# Fitting a nanobody to a HicA family toxin

How does a binder hold a surface where small nonpolar side chains and exposed backbone lie among charged groups? It has to cover the nonpolar parts without crowding them and find partners for the polar ones. That is the problem posed by our target, a type II toxin-antitoxin system HicA family toxin from Actinocorallia, or possibly one domain of it.

The target sequence: MSPRLIPPTPAATVLKAFDALGFVRVRQSGSHVRLRHPDGRAVTIPDHGRKDLKTGTLHGILRQARVPVQDFLTALP

Our starting binder, a nanobody of 122 residues: QVQLVESGGGLVQAGGSLRLSCAASGSISSFDLMGWYRQAPGKQRELVAVIDTRGGTVYADSVEGRSTISSDNAKNTVYLQLSSLKPEDTAVYYCNARHGNTPRRPTSERYWGQGTQVTVSS

The two are predicted to dock like this:
């Protein structure tokens, strides 16, 4: 089965999905938000206000965070 | 119907230590994450430490190596031991808890305590 594409998604929506998945914000440096999960996963999410994160960036974020695409899509508000 | 009660704050000299406690009561059986946030005057509330039901922890960089979070599940209480305290640690410390995800849909609902003041003098 081919990997599902993730539509461009606002950074705020991505952050809400990661909160639902158990990630917590440990630091924000400028426009970059560092998240960690108690199981040791970590990821940095660019938050440029109202701009959508593009599909390629989102796939990279999910890969870094070791979050399956389906889990992310299910966690979207 | 959920209550979080913090204790253990106070005035302490730089280099000193404090132990904060947060006792949870009410509809708490599905909490999957508990911990501590803090807010200094004029700043946004920030993470200090969290602990999950498996004992996994996350610490903010600013307190890593100087803090230890732990839980006593029999008492529904989490503890934050702060050591080597600095004036920069002065803040109101808030307990936070959330209900865990369901198997079908990740959800979270967060609860906050009233806060306990920690003041670190030089």
């Amino acid at each position: 089965m081919s990997p599902r594409l993730i539509p461009p998604t606002p950074a705020a929506t991505v952050l809400k999905a990661f909160d639902a998945l158990g990630f917590v914000r440990v630091r924000q440096s400028g426009s970059h938000v560092r998240l960690r999960h108690p199981d040791g996963r970590a990821v940095t999410i660019p938050d440029h206000g109202r701009k959508d994160l593009k599909t390629g960036t989102l796939h990279g974020i999910l890969r870094q965070a070791r979050v399956p695409v389906q889990d992310f899509l299910t966690a979207l508000p | 119907q959920v209550q979080l009660v913090e204790s253990g704050g106070g005035l302490v000299q730089a280099g000193g230590s404090l132990r904060l406690s947060c006792a949870a009561s009410g509809s708490i059986s599905s909490f999957d994450l508990m911990g501590w946030y803090r807010q200094a005057p004029g700043k946004q509330r920030e993470l200090v430490a969290v602990i999950d039901t498996r004992g996994g922890t996350v610490y903010a960089d600013s307190v890593e190596g100087r803090s230890t979070i732990s839980s006593d599940n029999a008492k529904n209480t989490v503890y934050l031991q702060l050591s080597s305290l600095k004036p920069e640690d002065t803040a109101v410390y808030y307990c936070n808890a959330r209900h865990g995800n369901t198997p079908r849909r990740p959800t979270s609902e967060r609860y906050w305590g009233q806060g306990t003041q920690v003041t670190v003098s030089s």

Numbering runs sequentially along each chain, with no antibody scheme. Every structure and outcome here is computed, and no measured affinity backs any of them.

At the outset, the nanobody's framework and CDR2 cover the target's strand residues V24, V26, R36 and H37 and its loop residue P38. CDR3 lies against helical A20 and A75. Two salt bridges join binder D61 to target R27 and binder R110 to target D19. In each round, a script edits the best design so far, which we call the working design.

## Round 1

Scored against the target, L33H+D52I shows a predicted loss in affinity. In CDR1, L33 only grazes the target, whereas histidine rests on target G22 and P38 and hydrogen-bonds to the G22 backbone. In CDR2, isoleucine meets P38 just as aspartate does. The contacts don't explain the loss, and we keep the starting design.

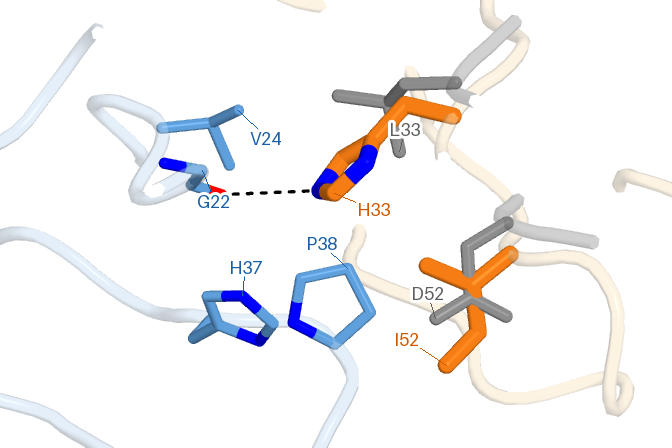
L33H+D52I near target G22, V24, H37 and P38, with old side chains gray, new ones orange and target residues blue. The close-ups each come from a single predicted structure, whose polar contacts are dashed; the text goes by what most predictions agree on, which may be fewer bonds.

## Round 2

For V58L+Y59L+R98Q, the prediction is far worse. V58, in CDR2, nestles among target V24, R36, H37 and P38. Leucine keeps only R36 and P38, and framework L47 loses target V26. Position 59 gives up a faint contact, while Q98 preserves the hydrogen bond to the target's D19 backbone. Poor fit at 58 is a plausible cause, though the edits come together. We discard them.

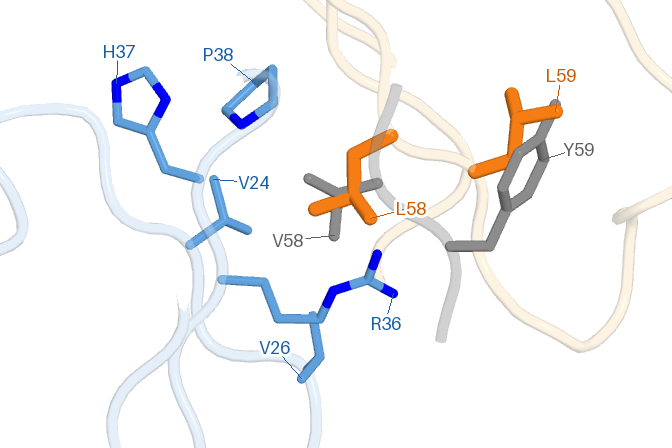
V58L+Y59L beside target V24, V26, R36, H37 and P38.

## Round 3

When V58H+R110K is modeled, the complex is strongly destabilized. No reliable pose emerges, so we have no new contacts to read. A bulky, polar ring replaces the valine, and lysine replaces the CDR3 arginine paired with target D19. Either could contribute, and neither is kept.

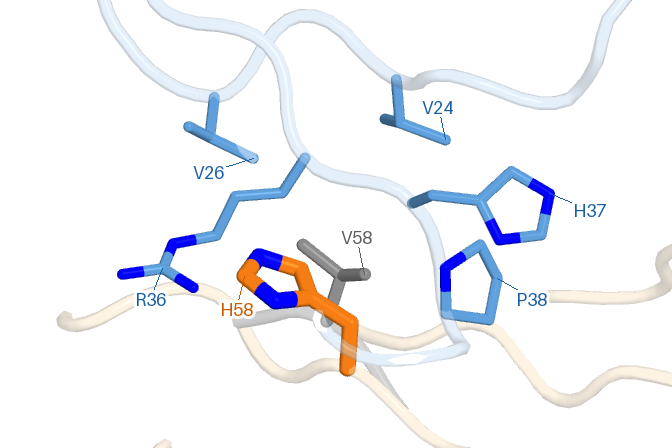
V58H with target V24, V26, R36, H37 and P38.

## Round 4

The G56N+T57P variant is predicted to bind more tightly than the working design. Both original CDR2 residues just brush target P38. Now N56 rests against that proline, while P57 makes no lasting contact and binder V58 lets go of target H37. Asparagine supplies a side chain where glycine has none, and proline may stiffen the loop, but we cannot divide the credit. Both enter the working design.

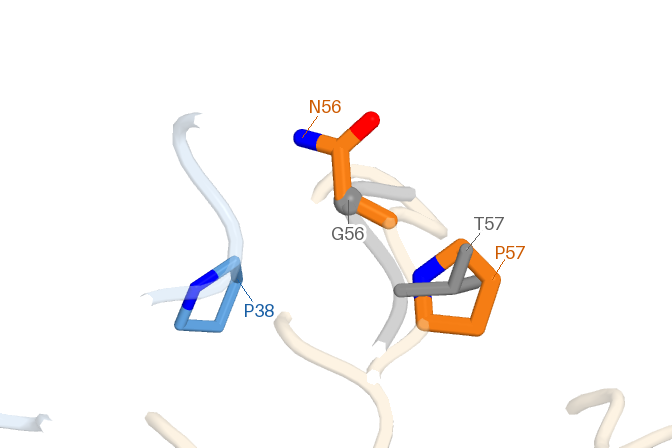
G56N+T57P next to target P38.

## Round 5

As far as predicted binding goes, R104S+P106R is neutral. Position 104, in CDR3, has no steady hold on the target with either residue. P106 lies against target T74 and A75, whereas arginine only skims A20 and T74. The proline's packing therefore looks dispensable. The working design stays.

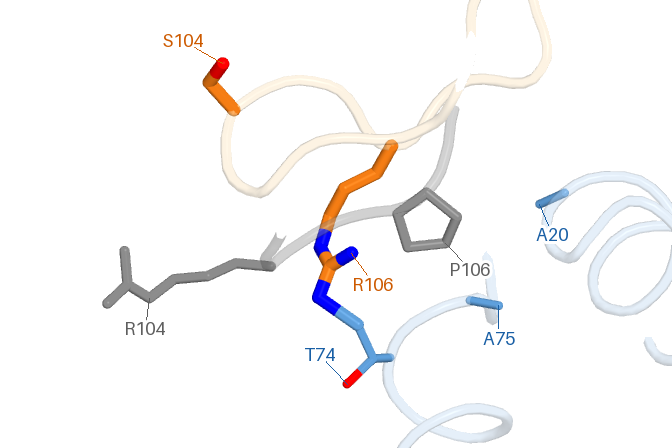
R104S+P106R near target A20, T74 and A75.

## Round 6

With V58I, predicted affinity is far lower. Notice that isoleucine keeps target V24, R36 and P38 and even adds H37, and binder L33 gains P38. But binder V50 loses V24, N56 loses P38, and R98 loses a hydrogen bond to the target's A20 backbone. One extra carbon seems enough to unseat the neighbors, so valine stays.

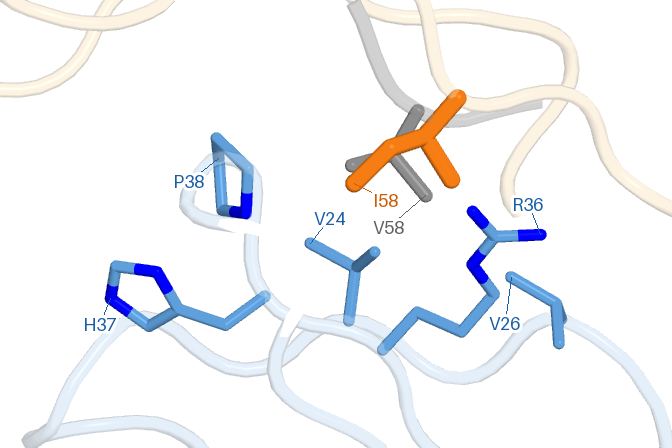
V58I among target V24, V26, R36, H37 and P38.

## Round 7

P106K brings no predicted change in affinity. Lysine trades the proline's packing on target T74 and A75 for glancing contacts with those two and A20. This single edit supports the idea that little depends on the proline's packing. We leave P106 in place.

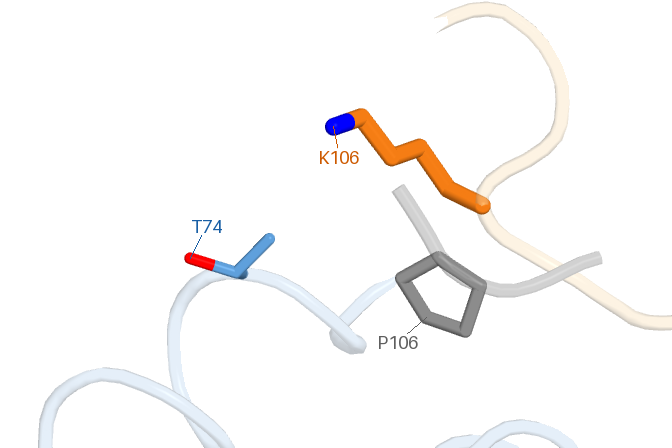
P106K near target T74, with the old binder laid onto the new pose.

## Round 8

For G100V, the computed verdict is better. This CDR3 glycine has no stable contact, but valine settles against target L21 and G22. Binder L33 also gains P38. Hydrogen bonding to the target's A20 backbone rearranges: R98 and N101 lose their earlier bonds, and N101 forms one through its own backbone. Covering a nonpolar patch is a likely source of the gain, and V100 is carried forward.

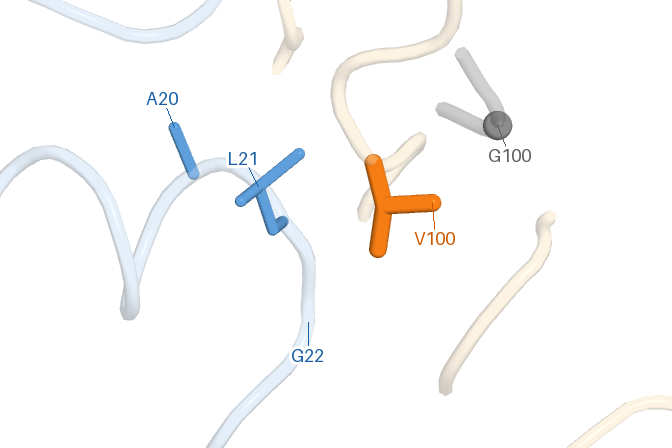
G100V by target A20, L21 and G22, with the old binder laid onto the new pose.

## Round 9

In the model, V100L+N101A+R104T leaves the complex about as stable as before. Leucine covers target L21 and G22 as valine does. A101 keeps both the packing and the hydrogen bond with target A20, which makes sense for a bond between two backbones. Position 104 still finds no partner. We adopt none of these.

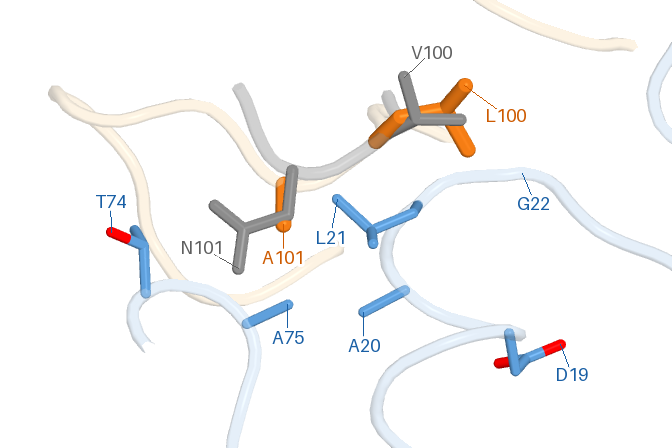
V100L+N101A with target D19, A20, L21, G22, T74 and A75.

## Round 10

We expect the V58Q+N101Y+P106R variant to bind far less tightly than the working design. Y101 keeps target A20, reaches T74 and A75, and hydrogen-bonds to the T74 backbone. Position 106 remains peripheral. Meanwhile, polar Q58 exchanges target V24 for H37. Given round 6, position 58 is the leading suspect, although the tyrosine is not tested alone. The set is dropped.

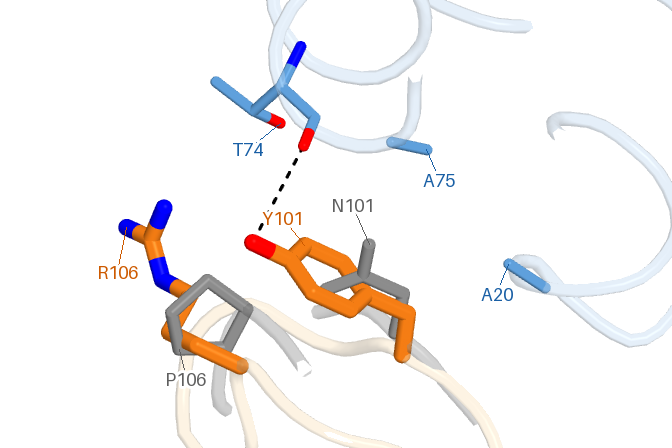
N101Y+P106R near target A20, T74 and A75.

## Round 11

R98H+N101A+P103R is predicted to be beneficial. P103 hardly reaches target D71, but arginine forms a salt bridge with it and lies along Q70. A101 retains its hold on target A20, which binder S108 now contacts too. H98 gives up the arginine's salt bridge and hydrogen bond with target D19, leaving only light contacts. The new charge pair is an appealing explanation, but it is not isolated. All three edits join the working design.

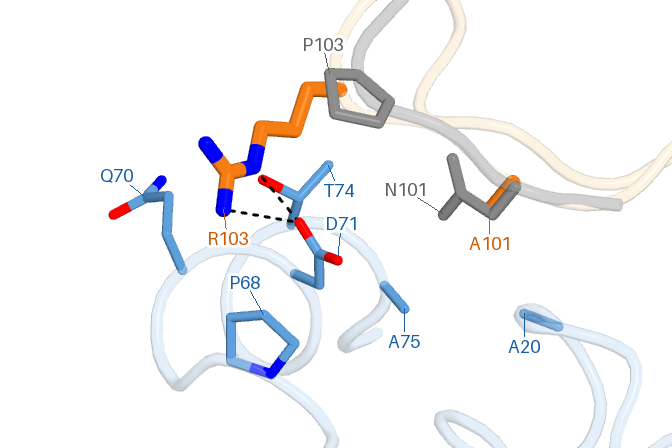
N101A+P103R with target A20, P68, Q70, D71, T74 and A75.

## Round 12

For N56V+S108K+R110N, predicted affinity is lower. V56 still meets target P38, and K108 still meets A20. Neutral, shorter N110, however, loses the salt bridge to target D19. That loss is the likeliest cause, and a new hydrogen bond from binder R54 to the P38 backbone apparently cannot make up for it. We keep the working design.

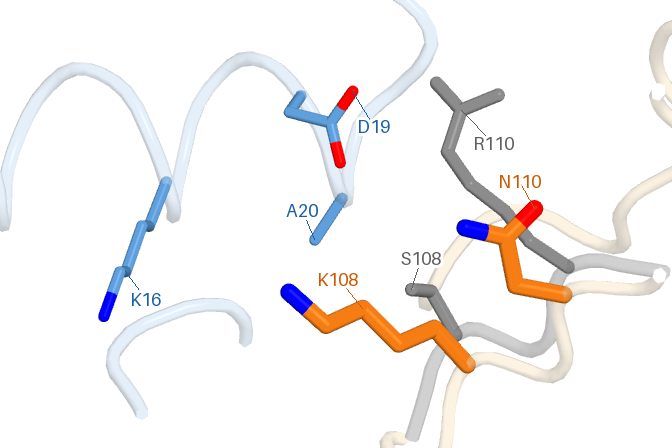
S108K+R110N near target K16, D19 and A20.

## Round 13

Scored against the target, L33I+V100L shows essentially no change in predicted affinity. I33 covers target G22 and P38 just as leucine does. L100 keeps target L21 and adds G22. Both sites seem to accept one branched nonpolar side chain for another, and we retain L33 and V100.

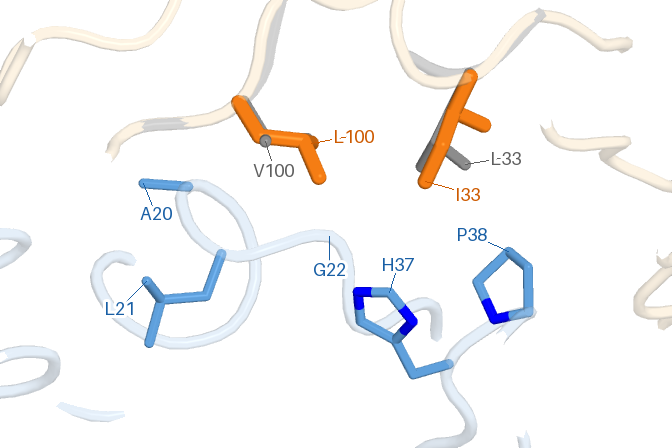
L33I+V100L beside target A20, L21, G22, H37 and P38.

## Round 14

For L33D, the prediction is no real difference. Aspartate loses the leucine's packing on target G22 and P38, keeping only a light touch on G22. Since even a charge is tolerated, this CDR1 contact probably contributes little. The edit is not carried forward.

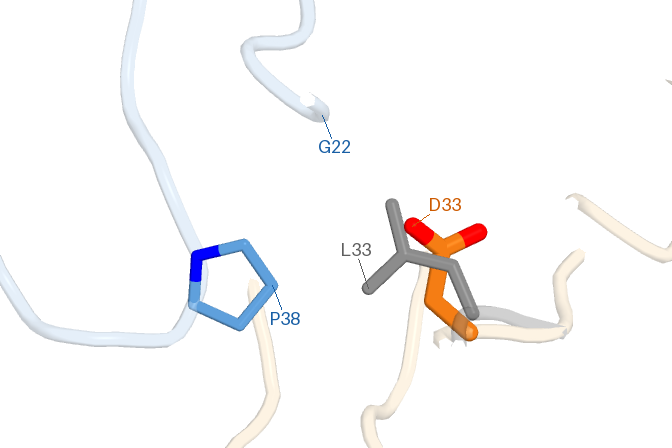
L33D near target G22 and P38.

## Round 15

When Y59S+V100G+R103I is modeled, the complex is destabilized. Position 59 only brushes target V26, before and after. Glycine at 100 abandons target L21, and I103 loses both the D71 salt bridge and the packing on Q70. Round 8 suggests that removing the valine costs something, so we cannot say how much is due to the arginine. We discard the set.

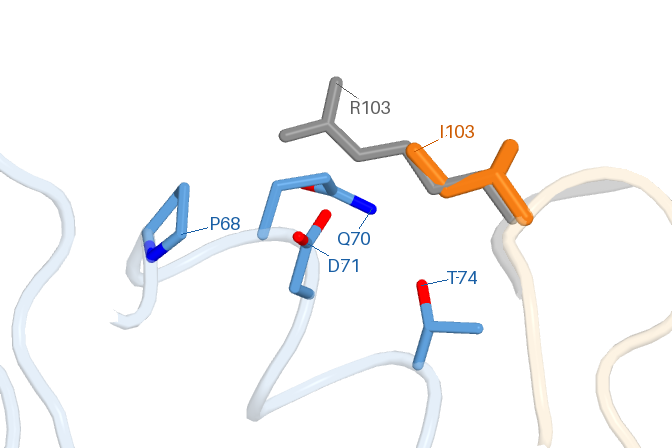
R103I with target P68, Q70, D71 and T74.

## Round 16

The A101N variant is predicted to bind about as tightly as the working design. Asparagine keeps the backbone bond to target A20, adds packing on T74 and A75, and hydrogen-bonds to the T74 backbone. Those extra contacts bring no clear benefit, so A101 stays. This reversal also suggests that round 11 owes its gain to position 98, position 103 or both.

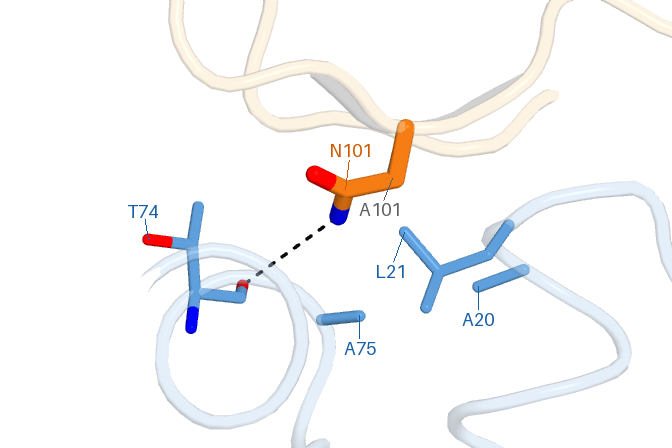
A101N beside target A20, L21, T74 and A75.

## Round 17

As for predicted binding, V100I is neutral. Isoleucine sits on target L21 as valine does, and binder R103 adds packing on target D71. The extra carbon that is so costly at 58 seems to have room here. We keep valine.

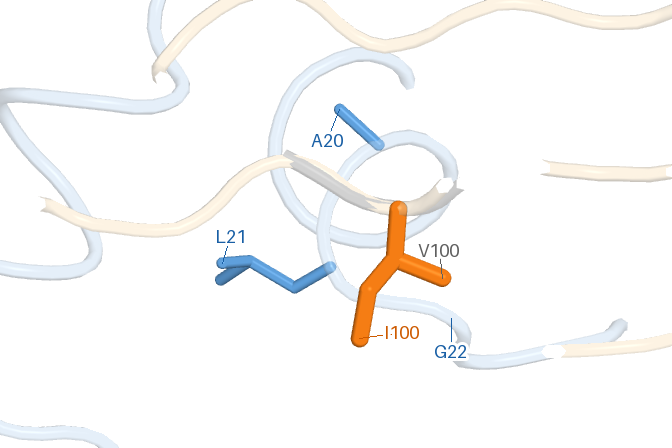
V100I by target A20, L21 and G22.

## Round 18

With L33N+N56K, predicted affinity is similar. N33 loosens the contact with target G22 and P38, echoing aspartate. K56 still leans on P38, suggesting that this contact does not require asparagine. The working design is unchanged.

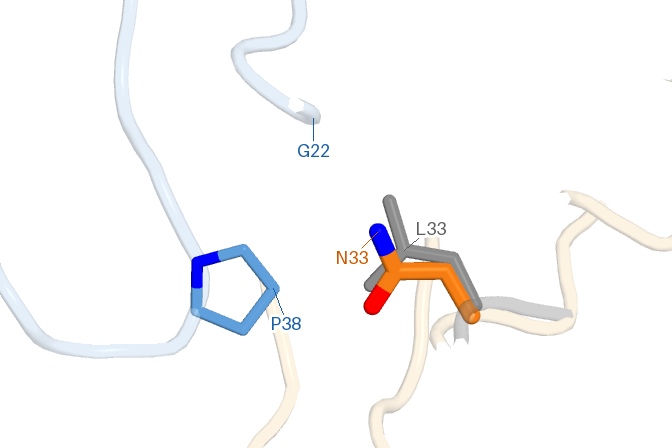
L33N near target G22 and P38.

## The final design and what this target wants

The best design comes from round 11 and carries G56N+T57P+R98H+G100V+N101A+P103R. It is predicted to bind far better than the start, with a confidently modeled interface.

Its sequence: QVQLVESGGGLVQAGGSLRLSCAASGSISSFDLMGWYRQAPGKQRELVAVIDTRGNPVYADSVEGRSTISSDNAKNTVYLQLSSLKPEDTAVYYCNAHHVATRRRPTSERYWGQGTQVTVSS

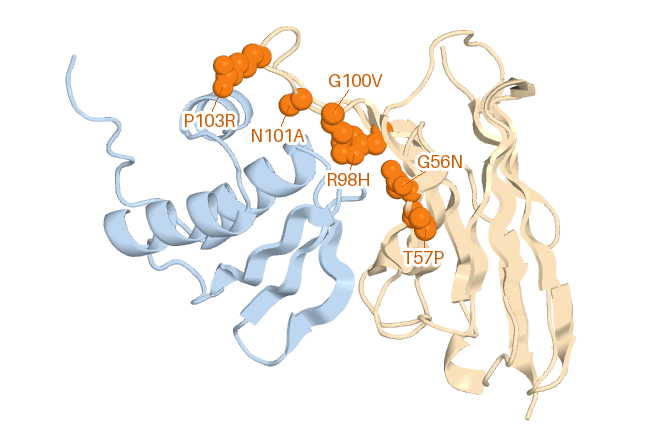
The whole final complex, with the target pale blue, the binder pale orange and side chains that differ from the start as orange spheres.

So what do the predictions favor? Above all, they favor valine at binder position 58, against target V24, R36 and P38, with binder L47 and V50 covering the neighboring strand surface. Every variant with a larger residue at 58 fares far worse, including isoleucine alone. Nearby, they favor the N56 and P57 pair, with the side chain at 56 resting on target P38.

In CDR3, they favor a branched nonpolar residue at 100 over target L21, with valine, leucine and isoleucine all serving. Position 101 bonds to target A20 through its backbone, and alanine suffices.

Around these contacts, the favored design pairs binder R103 with target D71, R110 with D19, and D61 with R27. The evidence is softer here, because the arginines change only alongside other edits and D61 is never varied. Positions 33, 104 and 106 appear tolerant and offer no clear gain.

The predictions argue against crowding position 58, leaving glycine at 100, or giving up those salt bridges. They also warn us that a design can gain contacts without gaining predicted affinity.